User: The target is the enamine deaminase RidA from Burkholderiales: MSSEPQKAAAAPVTHHNPSFLWDMSAGGFAQISVAEPGRLAFLSGQVAGAPNGEHMPPDLTSQAHIVAANLKMALTELGASANDVVMVRLYVVNATTGRFQQALTALRDTFSGGKPSITTIGVQALYTPDYQLEVEMVVRVP

The starting binder is a nanobody, numbered sequentially along its chain: DVQLQASGGGSVQAGGSLRLSCVASQNISSFLYLGWYRQVPGSQRERVALIVQGYTIYAGSVEGRFTISRDNAKNSIYLQMNNLKPEDSAVYYCRARNIRDYWGQGTQVTVSS

Backbone model:
């Protein structure tokens, strides 16, 4: 019982909601994320597309669930989990509070177990008119 | 590798019903996409119904008439098709996807007027 406490060997990203900033933890996010030295992966913004040119659904909520799955596949490819996600940027066309909430609800399971830092932004347009949202991430590769 | 076996197709008159089944050779609980697609000769496969991480998505042309479901214990994906129309005639393919993308061999649905 007298051994010195040790940080968990695999905690390469830490997430903080310091009391002098608004506490984002109820939403599953952090004001500050700190990555220990290592490899960083920068994901291109993900849209509701697939490699074979599959038609995407027209509505935001369906697209957001597809984006969430694409992000989870990318994490799996990197050998990473939600706790390795450092930063998320969410871009939504025709943005309203309700549309942000729809997108974040669909994305929540992808980030479950982590608290990435996040910026949410309404945009006039994305690369094609069909895209309702786009999500980019920075991931610390374990 | 995962093998998908689709069945349940056949011929039916307009207004009728069919239930498609797709049995996977391995556990389906880890797949992020489970779905049914259809293809008419000379056209691209089109999405009919998907389960994406528990969320269901339907093509507009089948919404309210078709229902996708899954049974993880039986490693099976189903498509209940009600009020069938001649334009629903196609080969129906089941799909399971994560990093890898698996398709069934297809089952023919023919709806006569």
């Amino acid at each position: 019982m007298s051994s010195e406490p040790q940080k968990a060997a695999a905690a390469p990203v830490t997430h903080h909601n310091p009391s002098f900033l608004w506490d984002m933890s109820a939403g599953g996010f952090a004001q500050i994320s700190v990555a220990e030295p290592g490899r960083l992966a920068f994901l291109s913004g993900q849209v509701a597309g697939a490699p074979n040119g599959e038609h995407m659904p027209p509505d935001l909520t369906s697209q957001a669930h597809i984006v969430a799955a694409n992000l989870k596949m990318a994490l799996t490819e990197l050998g990473a989990s939600a706790n390795d996600v450092v930063m998320v940027r969410l871009y939504v066309v025709n943005a309203t509070t309700g549309r942000f909430q729809q997108a974040l609800t669909a994305l929540r399971d992808t980030f479950s177990g982590g608290k990435p830092s996040i910026t949410t932004i309404g945009v006039q347009a994305l690369y094609t008119p069909d895209y309702q949202l786009e999500v980019e991430m920075v991931v610390r590769v374990p | 590798d995962v093998q998908l076996q689709a069945s349940g197709g056949g011929s039916v008159q307009a207004g009728g019903s069919l239930r498609l089944s797709c049995v996977a050779s391995q556990n389906i609980s880890s797949f992020l996409y489970l779905g049914w697609y259809r293809q008419v000769p000379g056209s691209q496969r089109e999405r009919v119904a998907l389960i994406v991480q528990g969320y269901t998505i339907y093509a507009g042309s089948v919404e309210g008439r078709f229902t996708i479901s899954r049974d993880n214990a039986k490693n099976s994906i189903y498509l209940q098709m009600n009020n069938l129309k001649p334009e629903d005639s196609a080969v129906y393919y089941c799909r399971a996807r994560n990093i890898r993308d698996y398709w069934g061999q297809g089952t023919q649905v023919t709806v006569s007027s």

Expert: All structures and effects discussed here are computed, not measured in experiments.

User: What do L32G, Y33H and R95Q do to the nanobody?

Expert: Predicted affinity is far lower, with no reliable binding pose. Originally, CDR1 residues Leu32 and Tyr33 cover target Ala69, Tyr33 hydrogen-bonds to target Asn70, and Arg95 in CDR3 forms a salt bridge with target Glu54. The mutations remove both bulk and charge, so the cause cannot be singled out.

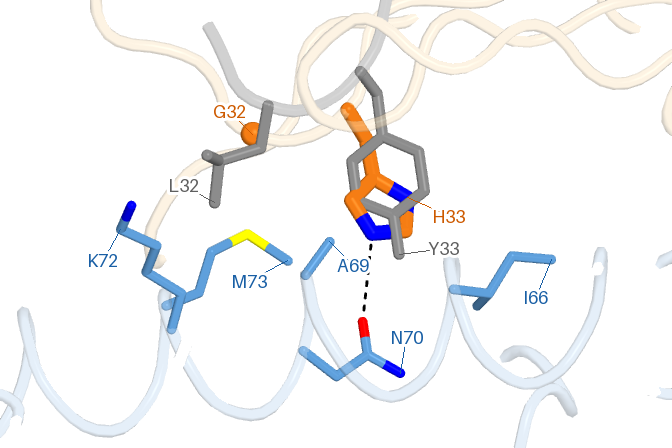
Y33H and L32G near target Ala69, Asn70 and Lys72, with old side chains gray, new ones orange and target residues blue. Each close-up shows one of several predicted models, with close polar atoms joined by dashes; the text goes by what most predictions agree on, which may be fewer bonds.

User: How about Y33T, I57V and R97D?

Expert: The predicted effect is strongly negative, and no convincing complex emerges. Threonine lacks Tyr33's reach, while valine shortens a CDR2 side chain resting on target Pro57, Ser62 and Ile66. Aspartate also puts negative charge where Arg97 meets the target's nonpolar Pro51 and Met73.

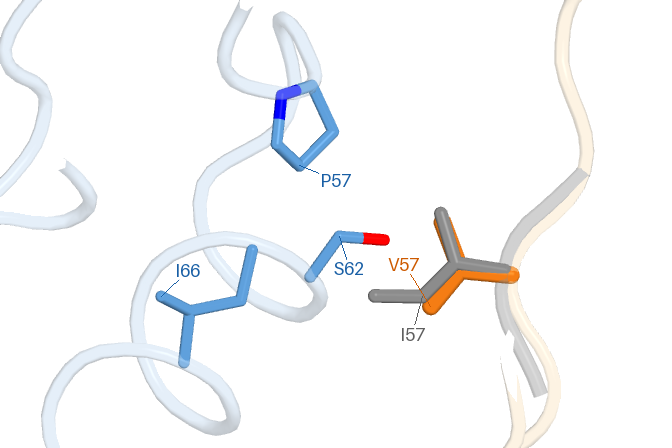
I57V overlaid on the starting pose, beside target Pro57, Ser62 and Ile66.

User: And Y55H, R97Q and I99M?

Expert: Predicted affinity is higher, making this candidate the current lead. Binder His55 gives up tyrosine's contact with target Thr61, but stays against His65 and hydrogen-bonds to Ser62. In CDR3, Gln97 only grazes target Met73, while the longer, flexible Met99 extends isoleucine's contact with target Thr76 to Met73 and Glu77. Binder Gln53 also gains hydrogen bonds to target His65 and the Ala106 backbone. Any of these could contribute.

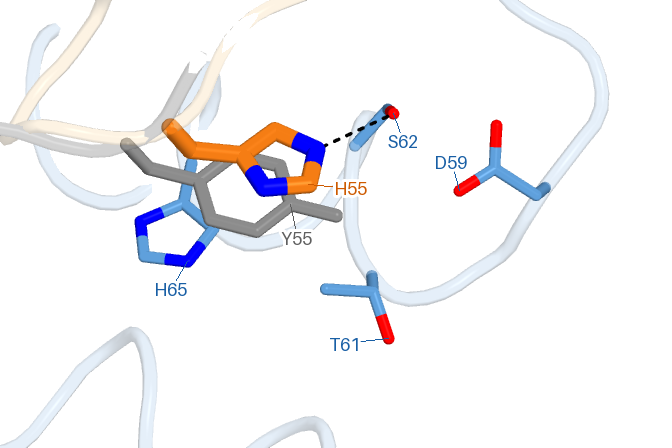
Y55H beside target Thr61, Ser62 and His65.

User: What happens with Y33I, H55N and I57V?

Expert: Predicted affinity falls sharply, leaving no dependable pose. Isoleucine cannot make Tyr33's hydrogen bonds to target Asn70 and the Ile66 backbone. Asparagine and valine offer less surface around target Ser62, so poorer packing is also plausible.

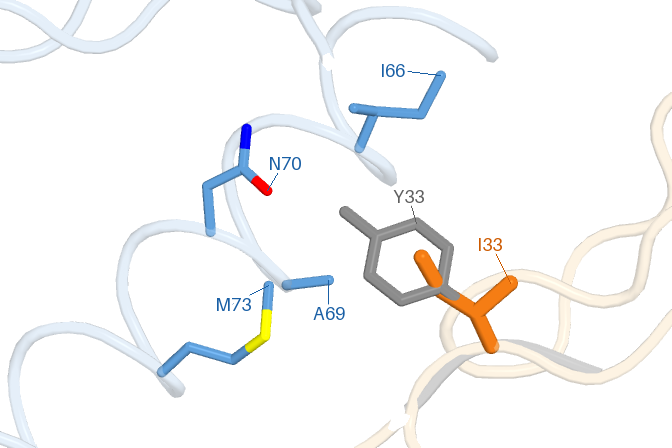
Y33I overlaid on the lead's pose, near target Ile66, Ala69, Asn70 and Met73.

User: What about L32K with Y33V?

Expert: The predicted effect is heavily negative, and the binder's placement becomes uncertain. Both original residues lie against Ala69 and Met73 on a target helix. Valine would cover less of it, and lysine would bring positive charge beside target Lys72.

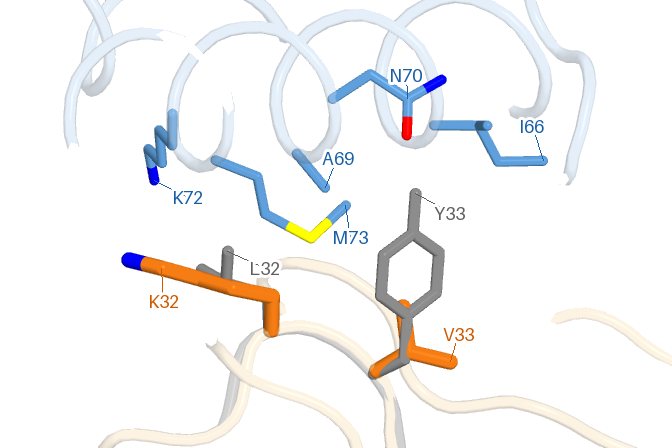
Y33V and L32K overlaid on the lead's pose, near target Ala69, Lys72 and Met73.

User: Suppose L32K comes with V52L and M99F?

Expert: Predicted affinity is much lower, without a credible pose. Besides possible repulsion from target Lys72, leucine may crowd the spot where Val52 in CDR2 meets target His65 and Ile66. A rigid phenylalanine may also fit target Met73 and Thr76 less readily than methionine.

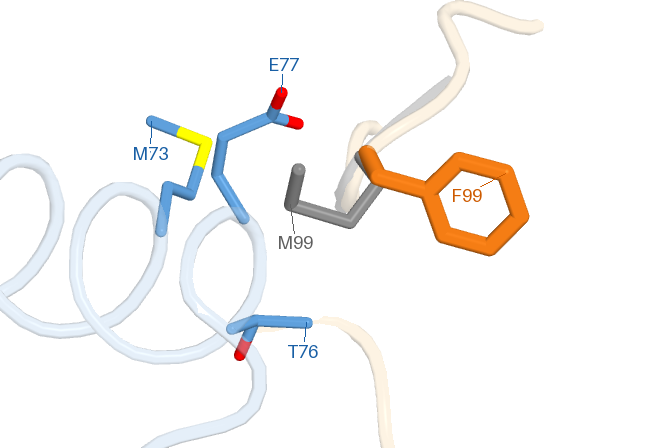
M99F overlaid on the lead's pose, beside target Met73, Thr76 and Glu77.

User: How do Y33M, H55R and I57L fare?

Expert: They have a large negative predicted effect and yield no trustworthy pose. The binder loses its ring over target Ala69, swaps the compact histidine at target Ser62 for a long, charged arginine, and changes its branching against target Ile66. Shape may matter beyond hydrophobicity.

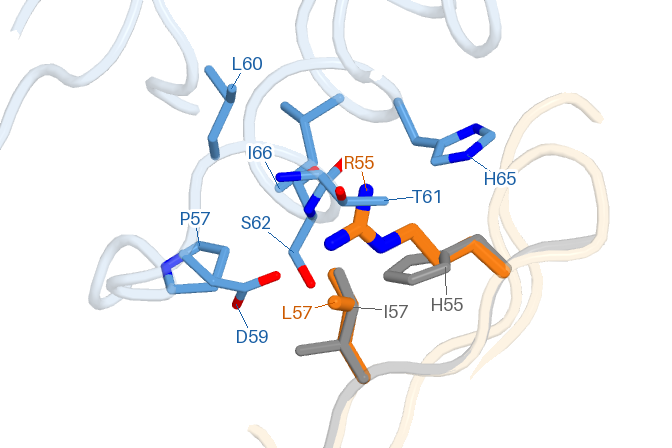
H55R and I57L overlaid on the lead's pose, near target Pro57, Ser62, His65 and Ile66.

User: And L32S, Y33H and V52I?

Expert: Predicted affinity drops steeply, with no well-defined pose. Serine and histidine are smaller and more polar than the residues they replace, which probably suits target Ala69 and Met73 poorly. Isoleucine adds bulk beside target His65 and Ile66, though its own effect is unknown.

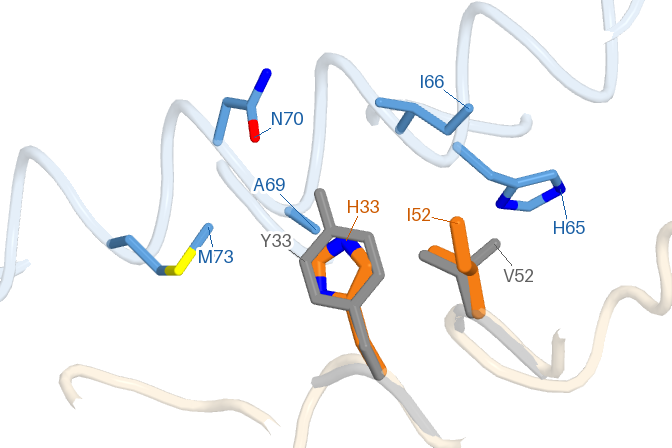
Y33H and V52I near target His65, Ile66, Ala69 and Met73.

User: What comes of Y33F, Q53E and T56L?

Expert: The predicted effect is positive, and this becomes the current lead. Phe33 loses tyrosine's hydrogen bonds but packs against target Ile66, Ala69 and Met73, suggesting that the ring matters more than the hydroxyl. In CDR2, Glu53 loses glutamine's bond to the target's Ala106 backbone, keeps the one to His65, and turns the one to Lys72 into a salt bridge. That charge pairing may help. Binder position 56 makes no lasting contact before or after.

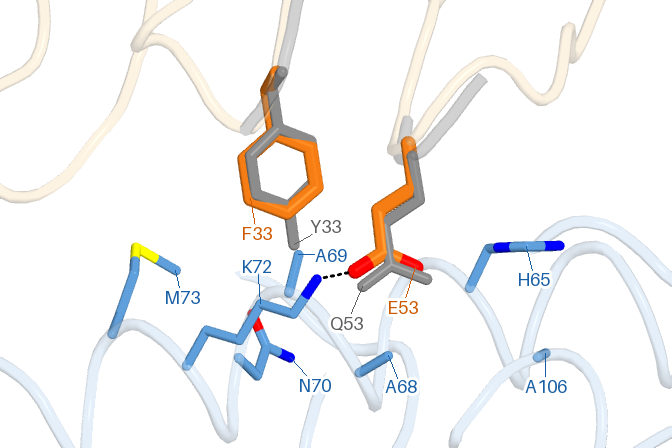
Q53E and Y33F near target His65, Ala69, Asn70, Lys72 and Met73.

User: What about E53N with R95Y?

Expert: Far lower affinity is predicted, and no pose is reliable. Neutral replacements remove the charges that pair binder Glu53 with target Lys72 and binder Arg95 with target Glu54.

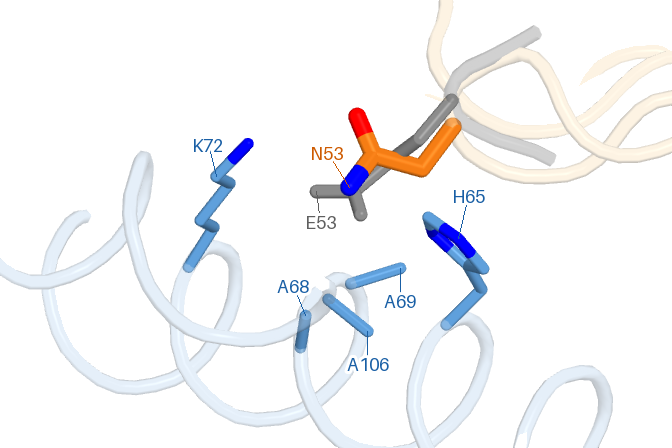
E53N overlaid on the lead's pose, beside target His65 and Lys72.

User: And V52H, R95N and M99L?

Expert: The predicted effect is severely negative, with no convincing placement. Asparagine cannot retain the salt bridge to target Glu54, histidine puts a polar ring against target Ile66, and leucine may lack methionine's reach along target Met73, Thr76 and Glu77.

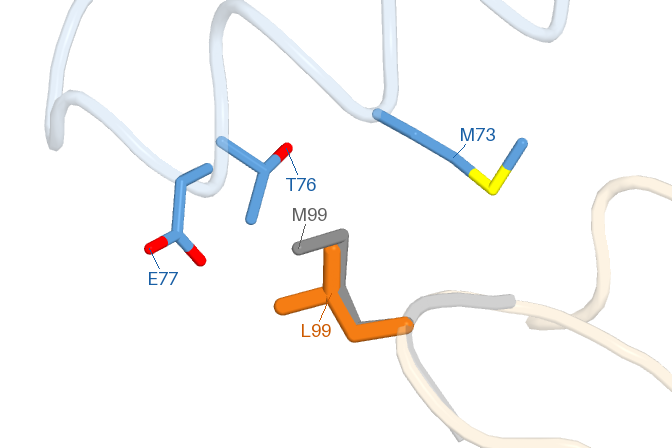
M99L overlaid on the lead's pose, near target Met73, Thr76 and Glu77.

User: What do E53Q, H55Y and M99V give?

Expert: Predicted affinity is much lower, and the pose is unresolved. The binder loses its charge opposite target Lys72 and shortens its side chain near target Thr76. However, Gln53 and Tyr55 both work in the starting binder's model, so the earlier contacts do not fully explain this.

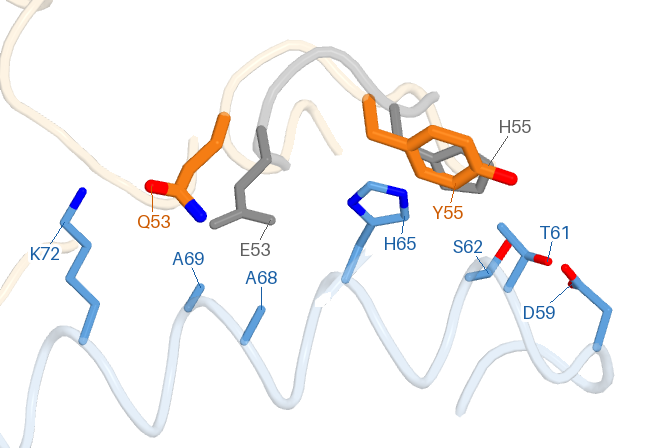
H55Y and E53Q near target Ser62, His65 and Lys72.

User: How does E53D with R95G turn out?

Expert: The predicted effect is strongly negative, and the binder shifts. Asp53 still pairs with target Lys72, but this shorter acid loses the hydrogen bond to His65. Gly95 gives up the salt bridge to target Glu54. Framework residues Tyr37 and Arg47 also lose their hydrogen bonds to target Glu54 and the His55 backbone, respectively.

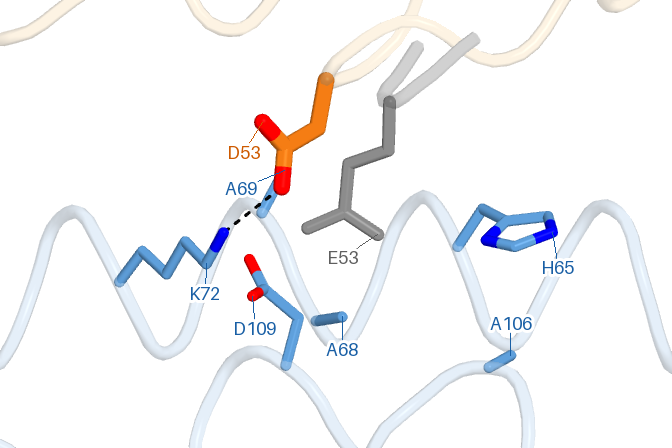
E53D beside target His65 and Lys72.

User: What about V52A, E53Y and R95D?

Expert: Predicted affinity plunges, and no credible complex forms. Alanine offers less packing against target His65 and Ile66, tyrosine removes the charge facing target Lys72, and Asp95 may repel target Glu54.

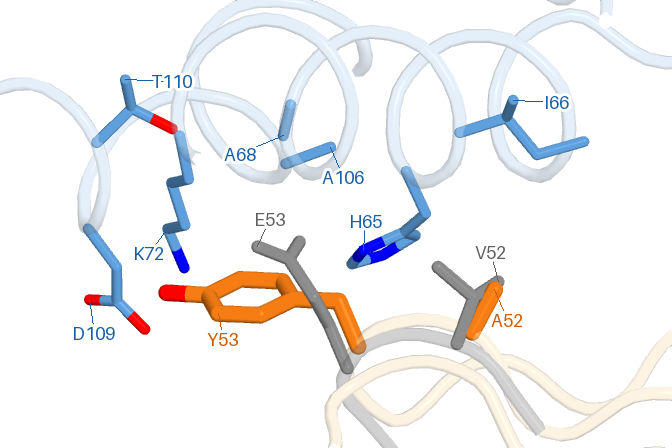
E53Y and V52A overlaid on the lead's pose, near target His65, Ile66 and Lys72.

User: And F33Y, H55Y and M99V?

Expert: Predicted affinity is lower. Binder Tyr33 regains its hydrogen bonds to target Asn70 and the Ile66 backbone, and Tyr55 touches target Thr61 while bonding to Ser62. However, Val99 no longer reaches target Glu77, and binder Glu53 loses its bond to target His65. These losses may outweigh the gains.

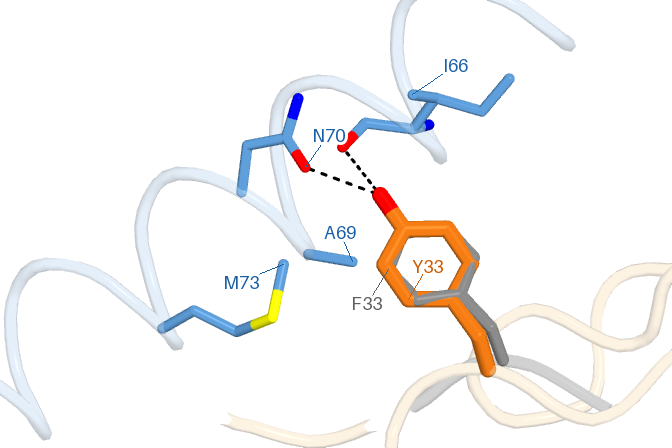
F33Y near target Ile66, Ala69, Asn70 and Met73.

User: What do N98H and D101R do?

Expert: Their predicted effect is positive, so this candidate becomes the current lead. In CDR3, Asp101 has no stable target contact, whereas Arg101 forms a salt bridge with Glu54 on a target loop. His98, like the asparagine it replaces, only brushes the target. The charge reversal is therefore the likelier cause, although it is not tested alone. Binder Glu53 also gains packing against target Ala68 and Lys72, while Phe33 loses contact with target Ile66.

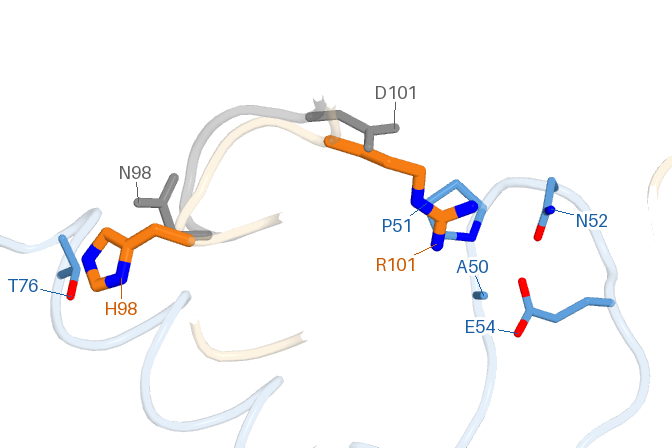
D101R and N98H near target Pro51, Glu54 and Thr76.

User: How about F33L, E53Q and R95T?

Expert: Predicted affinity is far lower. Leu33 fails to hold phenylalanine's contacts with target Ala69 and Met73. Gln53 hydrogen-bonds to target His65, Lys72 and the Ala106 backbone, but cannot form the salt bridge. Thr95 makes no steady contact, though Arg95 only skims target Glu54 in this lead. The lost ring and charge pairing are plausible causes.

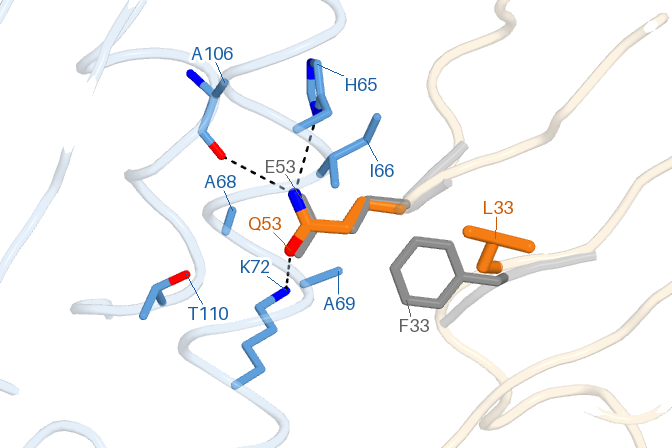
E53Q and F33L near target His65, Ala69, Lys72 and Ala106.

User: And L32V with R101K?

Expert: The predicted effect is large and negative. Lys101 keeps the positive charge but loses the salt bridge to target Glu54 and merely grazes Pro51, so arginine's reach and broad charged tip may matter. Val32 retains target Met73 but trades Lys72 for Ala69. Binder Glu53 also loses its hydrogen bond to target His65.

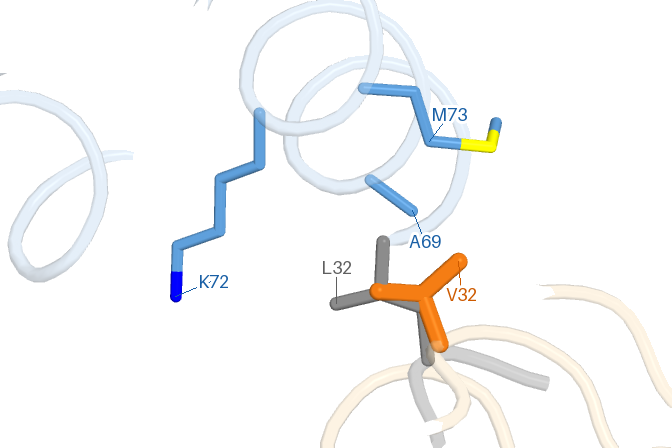
L32V beside target Ala69, Lys72 and Met73.

User: Which design is best overall?

Expert: It is the current lead, carrying Y33F, Q53E, Y55H, T56L, R97Q, N98H, I99M and D101R. Its modelled interface is confident, and its predicted affinity is far higher than the starting binder's.

Its sequence is: DVQLQASGGGSVQAGGSLRLSCVASQNISSFLFLGWYRQVPGSQRERVALIVEGHLIYAGSVEGRFTISRDNAKNSIYLQMNNLKPEDSAVYYCRAQHMRRYWGQGTQVTVSS

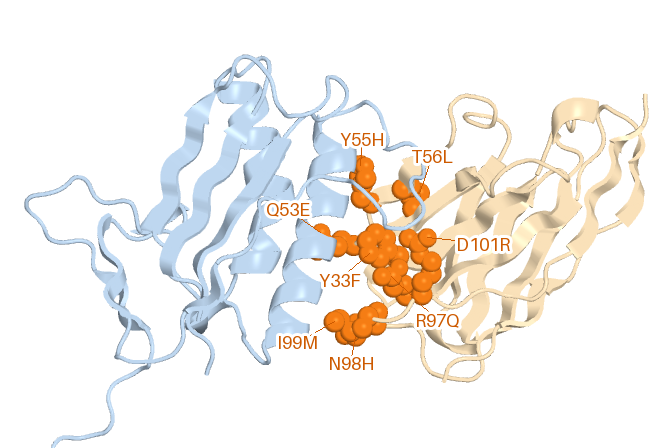
The whole final complex, with the target pale blue, the binder pale orange and side chains that differ from the start as orange spheres.

User: What does this target want from a binder?

Expert: The predictions favor hydrophobic cover along the target's helical surface: Leu32 and Phe33 around target Met73, Val52 and Ile57 against target Ile66, and flexible Met99 reaching target Thr76 and Glu77. Binder His55 adds a compact ring that hydrogen-bonds to target Ser62.

They also favor complementary charges with enough reach. Binder Glu53 spans target His65 and Lys72, while Arg101 and framework Arg47 pair with target Glu54, supported by a hydrogen bond from binder Tyr37.

Changes to avoid, on these predictions, include anything but phenylalanine or tyrosine at binder position 33, lysine at 32 or 101, a shorter acid at 53, and resizing Val52. Arg95 is worth retaining despite its faint final contact, since every candidate replacing it has far lower predicted affinity. Because the mutations always come in groups, these preferences for individual positions remain inferences.